The target is a bacterial YCII-related domain-containing protein.

Target sequence: MAIIIVTPPKKLSEEDFEKAREDYQSYIKITADIENEIVVLGGEYHADAEKKLLEMGSKQENIWGGGYNLSINEVETNAMINIRTGRNDNPEILDAKIKAKFIKLTEKVLHEFI

Starting nanobody, numbered sequentially along the chain: QVKLEESGGGLVQAGGSLRLSCAASGSISSIENTGWFRQAPGKEREFVADIVSDGSITYYADSVKGRFTIYRDNYKNTVYLQMNSLKPEDTAVYYCNARLKYGSDQYWGQGTQVTVSS

Structure prediction before any mutation:
Amino acid sequence: MAIIIVTPPKKLSEEDFEKAREDYQSYIKITADIENEIVVLGGEYHADAEKKLLEMGSKQENIWGGGYNLSINEVETNAMINIRTGRNDNPEILDAKIKAKFIKLTEKVLHEFI
Amino acid sequence: QVKLEESGGGLVQAGGSLRLSCAASGSISSIENTGWFRQAPGKEREFVADIVSDGSITYYADSVKGRFTIYRDNYKNTVYLQMNSLKPEDTAVYYCNARLKYGSDQYWGQGTQVTVSS
């Protein structure tokens, strides 16, 4: 179970990309601070990655979860950490601007490998 | 593959209590989250409560906070929803949901009816 943290201006290395997918061959778990553009790849639970981001100074309002499905080459924008009672009452990211930021950031970090 | 069986639904008077159970079987080590959604007639299915599979973190919809408690029995692979201070607007079919650690795969139970009379 490998957790890789990509903080600007750092780029994801090939070695770290392979570590991030090691436990889930066709899927990479993604948890991101969409304001500071910090991306956590891998890990067993989105909740653990969220805790790590909070410890690093991220604001909870900016942390969103999902993943990258390597089998169909799509960003997934669904995770239980996304539930914000009264603002995002679903595991899916409902706000189109937030969803677009999450997708763009995920694609930016993974761009050389997808 | 994961199989979910709900139980504990029924008819109860407003202000009353019910406890729902969701027993999981199959590939249970693959589960990241287990929780509850509900669907009232003519409405979309809505989130109620969720618990991470190691029990460390719970999530609740605002409409149920302070009244509902989700918890798990680590030995029985069963998640419970204790529903207190029930209101007529809690009337719905309650569905257990399990989400896997990888991908968007999720599993649903058959649902259990909860009816709260005024």
């Amino acid at each position: 179970m490998a957790i890789i943290i990509v903080t600007p201006p750092k780029k994801l290395s090939e070695e770290d990309f392979e570590k991030a997918r090691e436990d889930y061959q066709s899927y990479i778990k993604i948890t991101a601070d969409i304001e500071n553009e910090i991306v956590v790849l891998g890990g067993e639970y989105h909740a653990d990655a969220e805790k790590k981001l909070l410890e690093m100074g991220s604001k909870q309002e900016n942390i969103w979860g999902g993943g990258y499905n390597l089998s169909i080459n799509e960003v997934e924008t669904n995770a239980m950490i996304n539930i914000r009672t009264g603002r995002n009452d679903n595991p899916e990211i409902l706000d189109a601007k937030i969803k677009a930021k999450f997708i763009k950031l995920t694609e930016k970090v993974l761009h050389e490998f997808i | 593959q994961v199989k979910l069986e709900e139980s504990g639904g029924g008819l109860v008077q407003a202000g009353g209590s019910l406890r729902l159970s969701c027993a999981a079987s199959g590939s249970i080590s693959s589960i990241e989250n287990t929780g509850w959604f509900r669907q009232a007639p003519g409405k979309e299915r809505e989130f109620v409560a969720d618990i991470v599979s190691d029990g460390s973190i719970t999530y609740y919809a605002d409409s149920v906070k302070g009244r509902f408690t989700i918890y798990r029995d680590n030995y029985k692979n069963t998640v419970y929803l204790q529903m207190n201070s029930l209101k007529p607007e809690d009337t719905a079919v309650y569905y257990c949901n399990a989400r896997l650690k990888y991908g968007s795969d999720q599993y649903w139970g058959q649902g259990t009816q909860v009816t709260v009379s005024s």

All structures and binding effects described here are computed, not measured.

## Trial 1: CDR3

What does Lys101Pro + Tyr102Phe do to the starting design, our first reference? Lys101 forms a salt bridge with target Glu44, packs against Tyr45 and hydrogen-bonds through its backbone to Lys29. Tyr102 rests on target Tyr24 and Tyr27.

Prediction: The modelled interaction gets much weaker, with no reliable binding arrangement. Proline removes a charge and constrains the backbone, either of which could disrupt the loop's contacts.

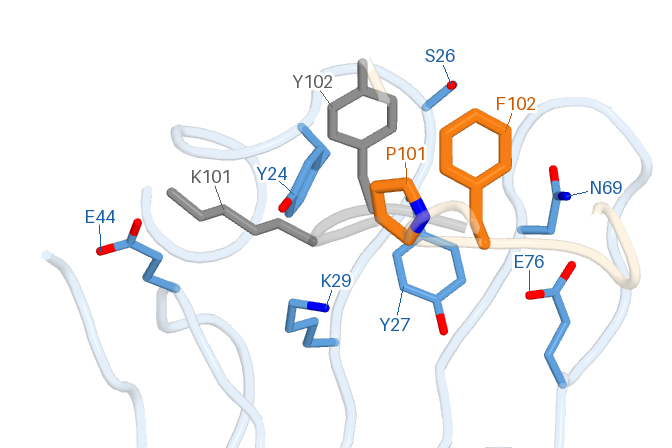
Lys101Pro + Tyr102Phe near target Tyr24, Lys29 and Glu44, with old side chains gray, new ones orange and target residues blue. Only one of the repeated predictions is pictured each time, with dashes for its possible hydrogen bonds; only those that persist from model to model count as bonds in the text.

## Trial 2: CDR1 and CDR3

How does Glu32Thr + Ser104Asp fare? Glu32 pairs with target Lys29, packs against Tyr45 and hydrogen-bonds to His46. Ser104 hydrogen-bonds to target Glu76.

Prediction: Affinity is far lower, and the binder's placement is uncertain. Threonine cannot form the salt bridge, while aspartate may repel Glu76.

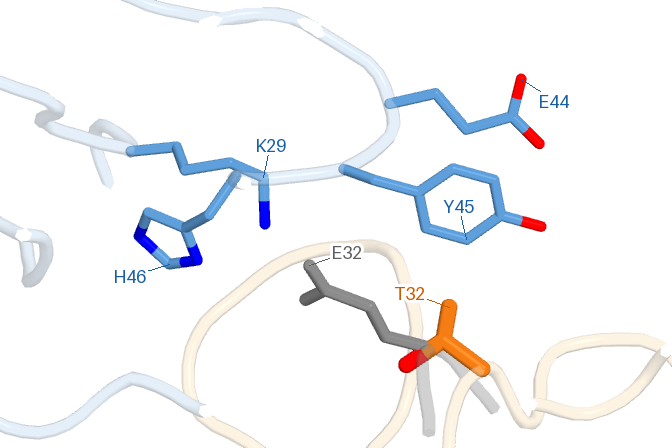
Glu32Thr beside target Lys29, Tyr45 and His46.

## Trial 3: CDR2 and CDR3

What follows from Asp54Asn + Tyr102Ser? Asp54 grazes target Tyr45, and Tyr102 lies against target Tyr24 and Tyr27.

Prediction: The modelled interaction gets much stronger, making this the reference. Asn54 brushes Tyr45 and Asp48, while Ser102 keeps only Tyr24. Removing a negative charge near target Asp48 may help, though neither substitution is tested alone.

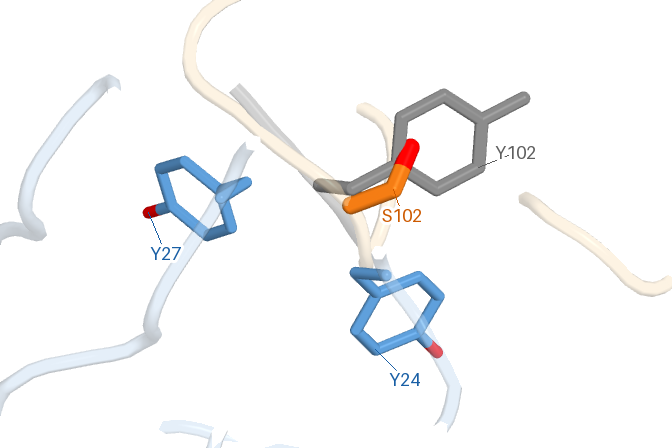
Tyr102Ser beside target Tyr24 and Tyr27.

## Trial 4: CDR1 and CDR3

What is the effect of Glu32Lys + Ser102Leu? Glu32 engages target Lys29, Tyr45 and His46, and Ser102 touches target Tyr24.

Prediction: The pair is strongly deleterious, leaving no dependable model of the complex. Reversing the charge at 32 probably turns attraction to Lys29 into repulsion.

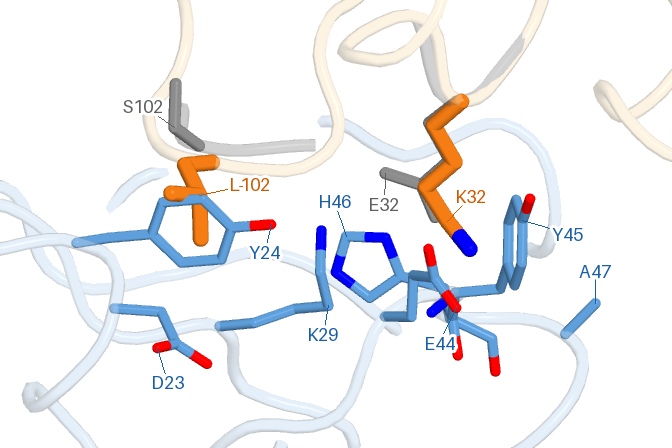
Glu32Lys + Ser102Leu overlaid on the reference pose, near target Tyr24, Lys29 and His46.

## Trial 5: CDR2 and CDR3

How does Tyr59Phe + Lys101Met compare? Tyr59 packs against target Met80, Ile81 and Ile83. Lys101 contacts target Lys29 and Tyr45 and pairs with Glu44.

Prediction: Affinity falls sharply, and no convincing pose emerges. Both substitutions roughly preserve shape, so the missing lysine charge or tyrosine hydroxyl may matter.

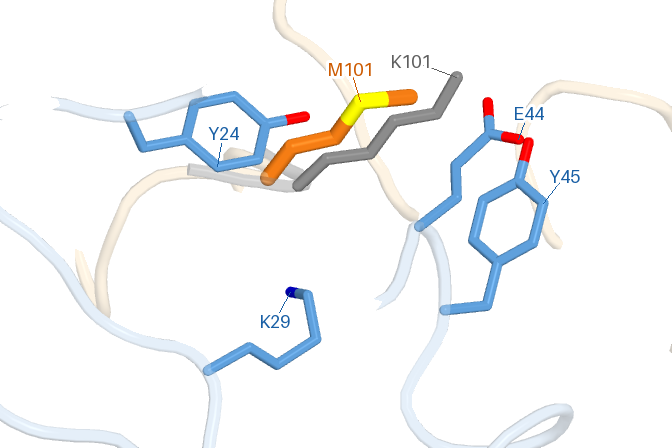
Lys101Met near target Lys29, Glu44 and Tyr45.

## Trial 6: CDR2 and CDR3

What happens with Ile57Ala + Gly103Ser? Ile57 lightly touches target Ala47, and Gly103 skims target Tyr27 and Glu76.

Prediction: The pair is beneficial and is carried forward. Ala57 has no lasting contact, and Ser103 only grazes Tyr27. Binder Phe47 gains target Pro91 and binder Asp62 gains target Asp89, while binder Ser104 loses its backbone bond to Glu76. The substituted residues' own contacts do not explain the improvement.

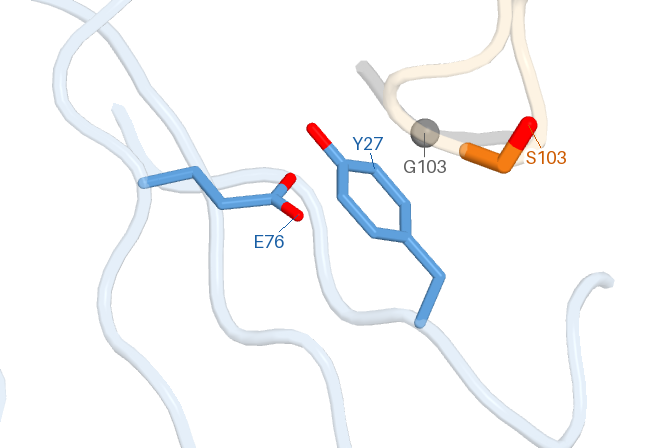
Gly103Ser near target Tyr27 and Glu76.

## Trial 7: CDR2 and CDR3

What comes of Asn54Arg + Ser102Tyr? Asn54 now packs against target Tyr45, and Ser102 against target Tyr24.

Prediction: Affinity is higher, and this becomes the reference. Arg54 keeps Tyr45 and adds a salt bridge to target Asp48. The restored Tyr102 packs against target Met1, Tyr24 and Glu44, hydrogen-bonding to the last. Binder Ser53 also gains a hydrogen bond to Tyr45. Charge pairing and broader packing could both contribute.

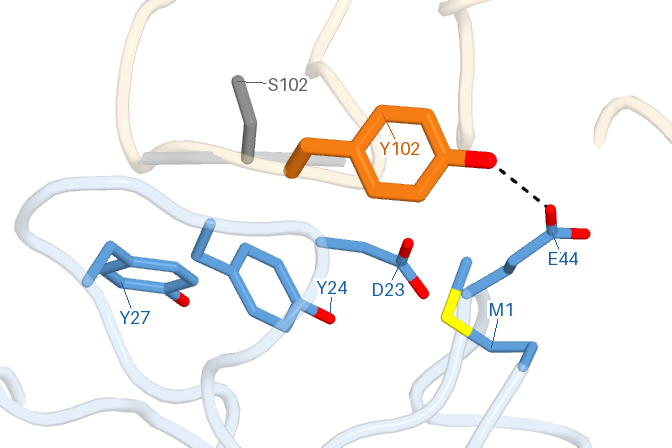
Ser102Tyr among target Met1, Tyr24 and Glu44.

## Trial 8: CDR2 and CDR3

How does the complex respond to Tyr59Arg + Arg99Lys? Tyr59 covers target Met80, Ile81 and Ile83. Arg99 hydrogen-bonds to target Asn78 and packs against Met80 and Pro91.

Prediction: The modelled interaction weakens greatly and has no well-defined geometry. Arginine at 59 may suit the hydrophobic patch poorly, and lysine at 99 lacks arginine's flat, hydrogen-bonding tip.

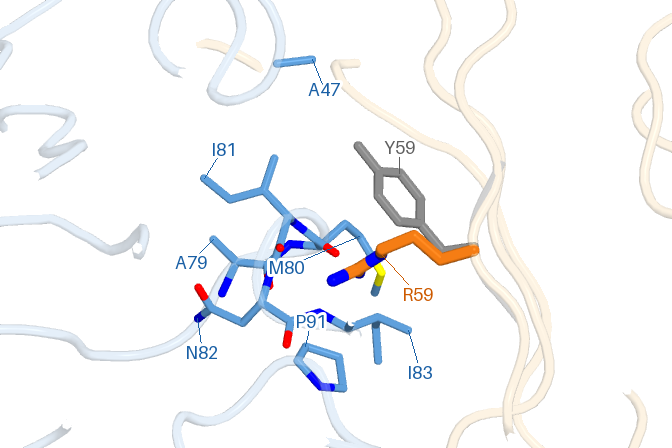
Tyr59Arg overlaid on the reference pose, near target Met80, Ile81 and Ile83.

## Trial 9: CDR2

What does Arg54Asn + Ala57Val change? Arg54 lies against target Tyr45 and pairs with Asp48, while Ala57 makes no consistent contact.

Prediction: The pair is about neutral, so the reference stays. Asn54 retains Tyr45, Val57 brushes target Ala47, and framework contacts shift around target Thr85, Gly86 and Asp89. The salt bridge appears dispensable, unless these other changes offset its loss.

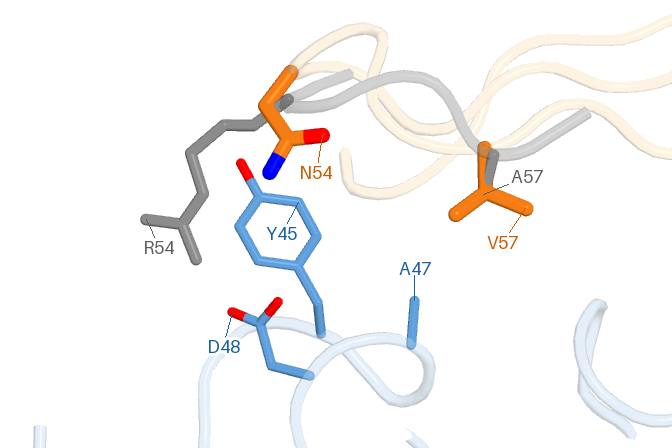
Arg54Asn + Ala57Val near target Tyr45, Ala47 and Asp48.

## Trial 10: CDR1 and CDR2

Where does Glu32Tyr + Ser53Leu lead? Glu32 contacts target Lys29, Tyr45 and His46, and Ser53 hydrogen-bonds to the same Tyr45.

Prediction: Affinity is much lower, with the docking unresolved. Losing Glu32's charge and Ser53's hydroxyl probably undermines this polar network, and the added bulk may crowd it.

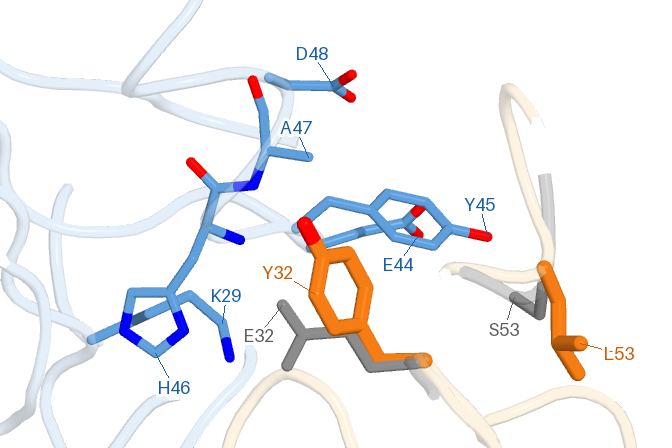
Glu32Tyr + Ser53Leu overlaid on the reference pose, near target Lys29, Tyr45 and His46.

## Trial 11: CDR2 and CDR3

What about Ser53Phe + Ser103Arg? Ser53 hydrogen-bonds to target Tyr45, while Ser103 skims target Tyr24 and Tyr27.

Prediction: This is highly deleterious, and the binder finds no settled position. Phenylalanine cannot keep the side-chain hydrogen bond, and either large residue may lack room.

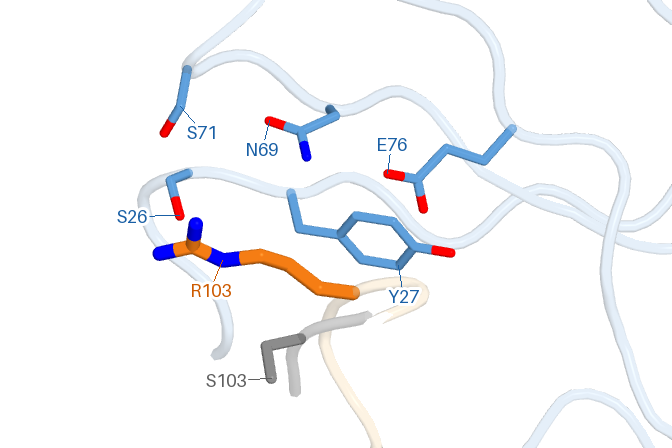
Ser103Arg near target Tyr27, Asn69 and Glu76.

## Trial 12: CDR2 and CDR3

How does Arg54Lys + Lys101Gly perform? Arg54 meets target Tyr45 and Asp48. Lys101 packs against target Glu44 and Tyr45 and hydrogen-bonds to Tyr45 and Lys29.

Prediction: The modelled interaction gets far weaker, without a trustworthy pose. Since position 54 keeps its charge, the likelier cause is glycine, which removes a side chain and loosens the loop.

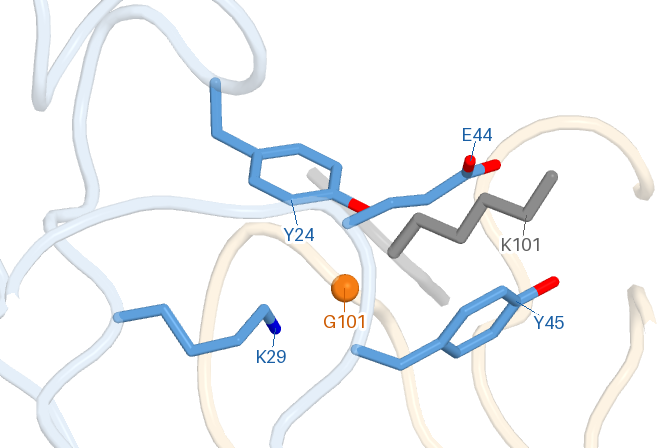
Lys101Gly near target Lys29, Glu44 and Tyr45.

## Trial 13: CDR1 and CDR3

What results from Glu32Ile + Arg99Thr? Glu32 holds target Lys29, Tyr45 and His46, and Arg99 meets target Asn78, Met80 and Pro91.

Prediction: Affinity drops steeply and the binder docks differently, with Ile32 against target Glu92 and Thr99 against Leu94. These shorter, uncharged residues probably cannot maintain the original polar contacts.

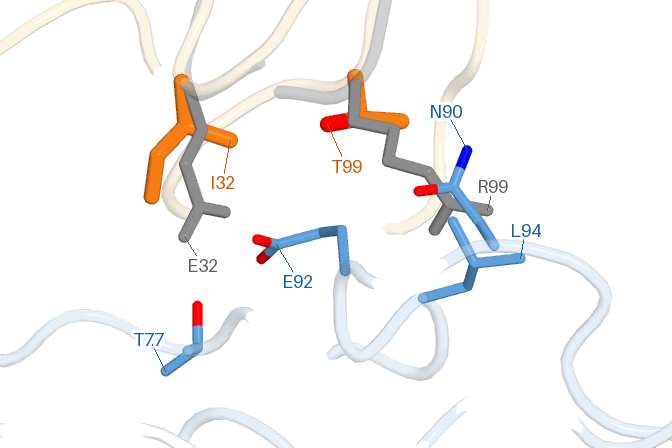
Glu32Ile + Arg99Thr near target Glu92 and Leu94, with the reference binder overlaid on the new pose.

## Trial 14: CDR2 and CDR3

What does Tyr59Gly + Tyr102Asp bring? Tyr59 sits on target Met80, Ile81 and Ile83, and Tyr102 on target Met1, Tyr24 and Glu44.

Prediction: The pair is severely deleterious, and its placement is unreliable. Glycine gives up the hydrophobic packing, while aspartate may repel Glu44.

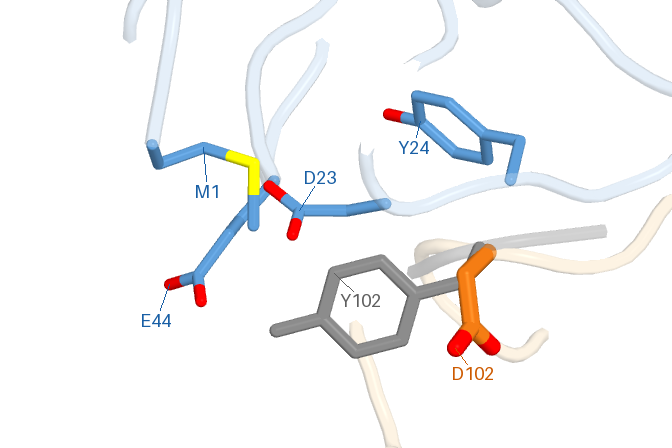
Tyr102Asp overlaid on the reference pose, near target Met1, Tyr24 and Glu44.

## Trial 15: CDR1 and CDR2

How does Asn33Val + Tyr59Pro turn out? Both original residues touch target Met80, and Tyr59 also reaches Ile81 and Ile83.

Prediction: The modelled interaction is much weaker, with no clear binding mode. Proline removes the aromatic surface and may distort the binder's strand, though valine could also contribute.

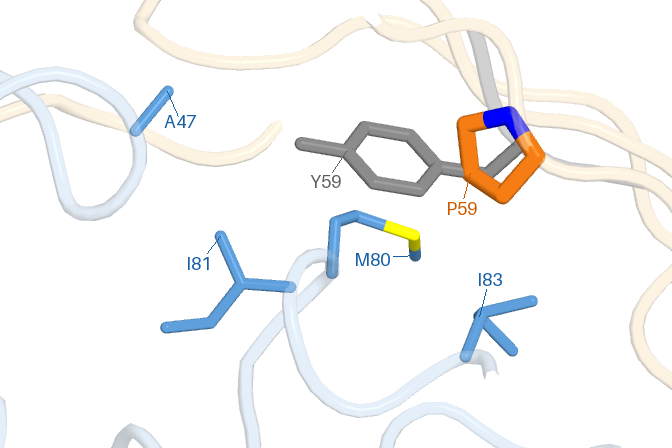
Tyr59Pro overlaid on the reference pose, near target Met80, Ile81 and Ile83.

## Trial 16: CDR2 and CDR3

What is expected of Asp50Val + Arg99Tyr? Both original residues pack against target Met80, and Arg99 also touches Pro91 and hydrogen-bonds to Asn78.

Prediction: Affinity is far lower. Val50 only grazes Met80 and Ile83, and Tyr99 packs against Asn78 without the hydrogen bond. Binder Phe47 loses Met80 and binder Tyr59 loses Ile81, although binder Val52 gains Met80. Fit around Met80 seems to matter more than added hydrophobicity.

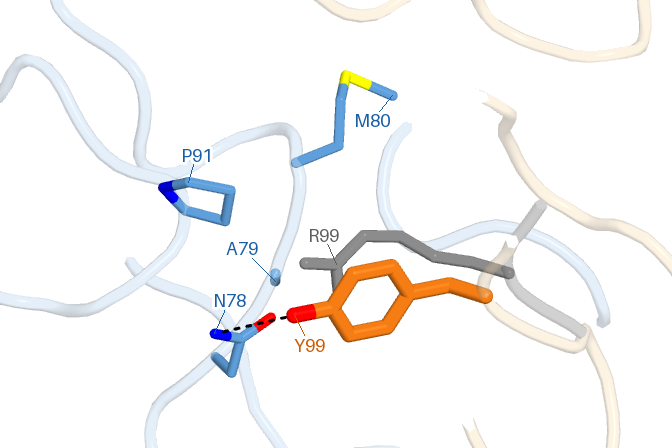
Arg99Tyr near target Asn78, Met80 and Pro91.

## Trial 17: CDR1 and CDR2

What does Asn33Tyr + Arg54Met do? Asn33 touches target Met80, while Arg54 contacts target Tyr45 and Asp48.

Prediction: The effect is strongly deleterious. Tyr33 keeps Met80, but Met54 merely brushes Tyr45. Binder Tyr59 loses target Ile81, and binder Lys101 loses its hydrogen bond to Tyr45. Trial 9 tolerates losing the Asp48 salt bridge, so the bulky Tyr33 may be shifting the interface.

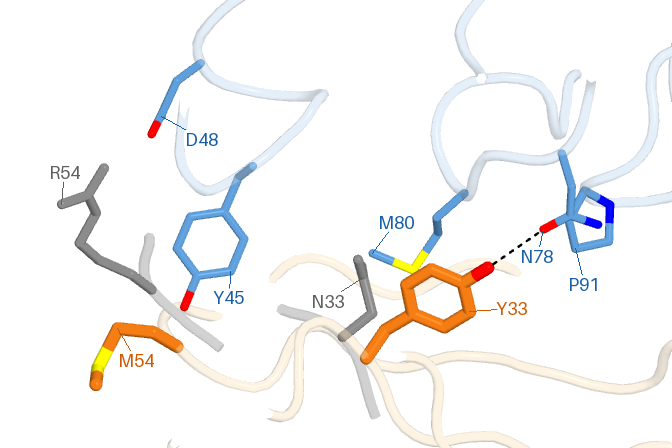
Asn33Tyr + Arg54Met near target Tyr45, Asp48 and Met80.

## Trial 18: CDR3

How does Tyr102Phe + Ser104Arg fare? Tyr102 packs against target Met1 and Tyr24 and hydrogen-bonds to Glu44. Ser104 touches target Tyr27 and hydrogen-bonds to Glu76.

Prediction: Affinity is much lower, and no credible pose remains. Phenylalanine lacks the hydroxyl that can bond to Glu44, and arginine may be too large despite complementing Glu76's charge.

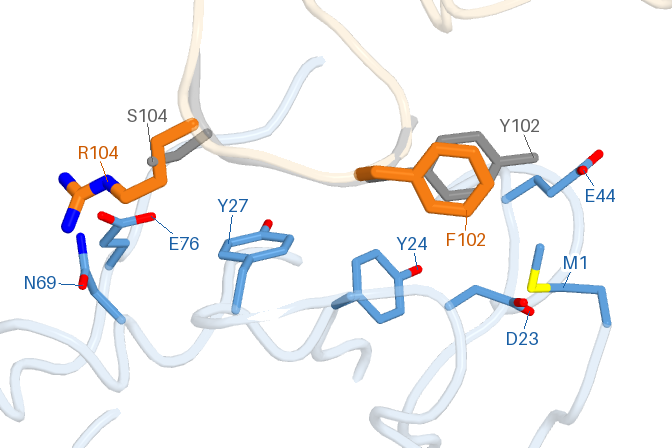
Tyr102Phe + Ser104Arg overlaid on the reference pose, near target Tyr27, Glu44 and Glu76.

## What the predictions favor

The best design comes from trial 7 and carries Asp54Arg + Ile57Ala + Gly103Ser relative to the start. Its modelled interface is confident, and its predicted affinity is far higher.

Final sequence: QVKLEESGGGLVQAGGSLRLSCAASGSISSIENTGWFRQAPGKEREFVADIVSRGSATYYADSVKGRFTIYRDNYKNTVYLQMNSLKPEDTAVYYCNARLKYSSDQYWGQGTQVTVSS

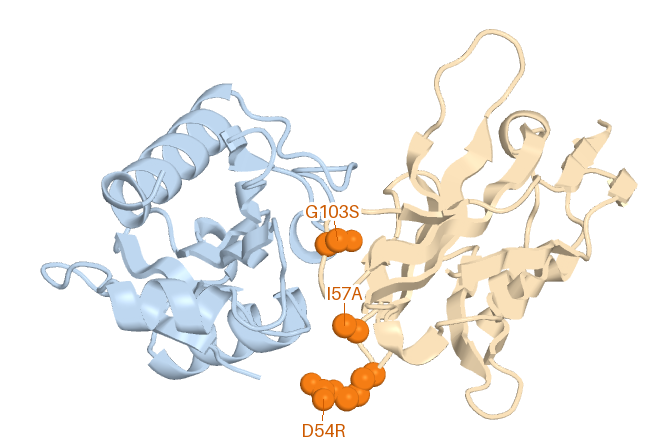
The final complex, with the target pale blue, the binder pale orange and side chains differing from the start as orange spheres.

Because substitutions come in pairs, preferences at single positions are inferences. Around target Lys29, Glu44, Tyr45 and His46, the predictions favor a polar network: acidic Glu32, small hydrogen-bonding Ser53 and long, basic Lys101. On target Met80, Ile81, Ile83 and Pro91, they favor aromatic packing by binder Phe37, Phe47 and Tyr59, alongside compact Asn33 and Asp50. Binder Arg99 links this patch to target Asn78, and Ser104 offers a small hydrogen-bonding partner for target Glu76.

There is more freedom at the binder's edges: arginine or asparagine at 54, alanine or valine at 57, and tyrosine or serine at 102, with serine at 103 in the best design. The predictions favor avoiding like charges opposite target Lys29, Glu44, Asp48 and Glu76, extra bulk at binder positions 33, 53 and 104, and replacement of binder Glu32, Tyr59, Arg99 or Lys101, even by a similar residue.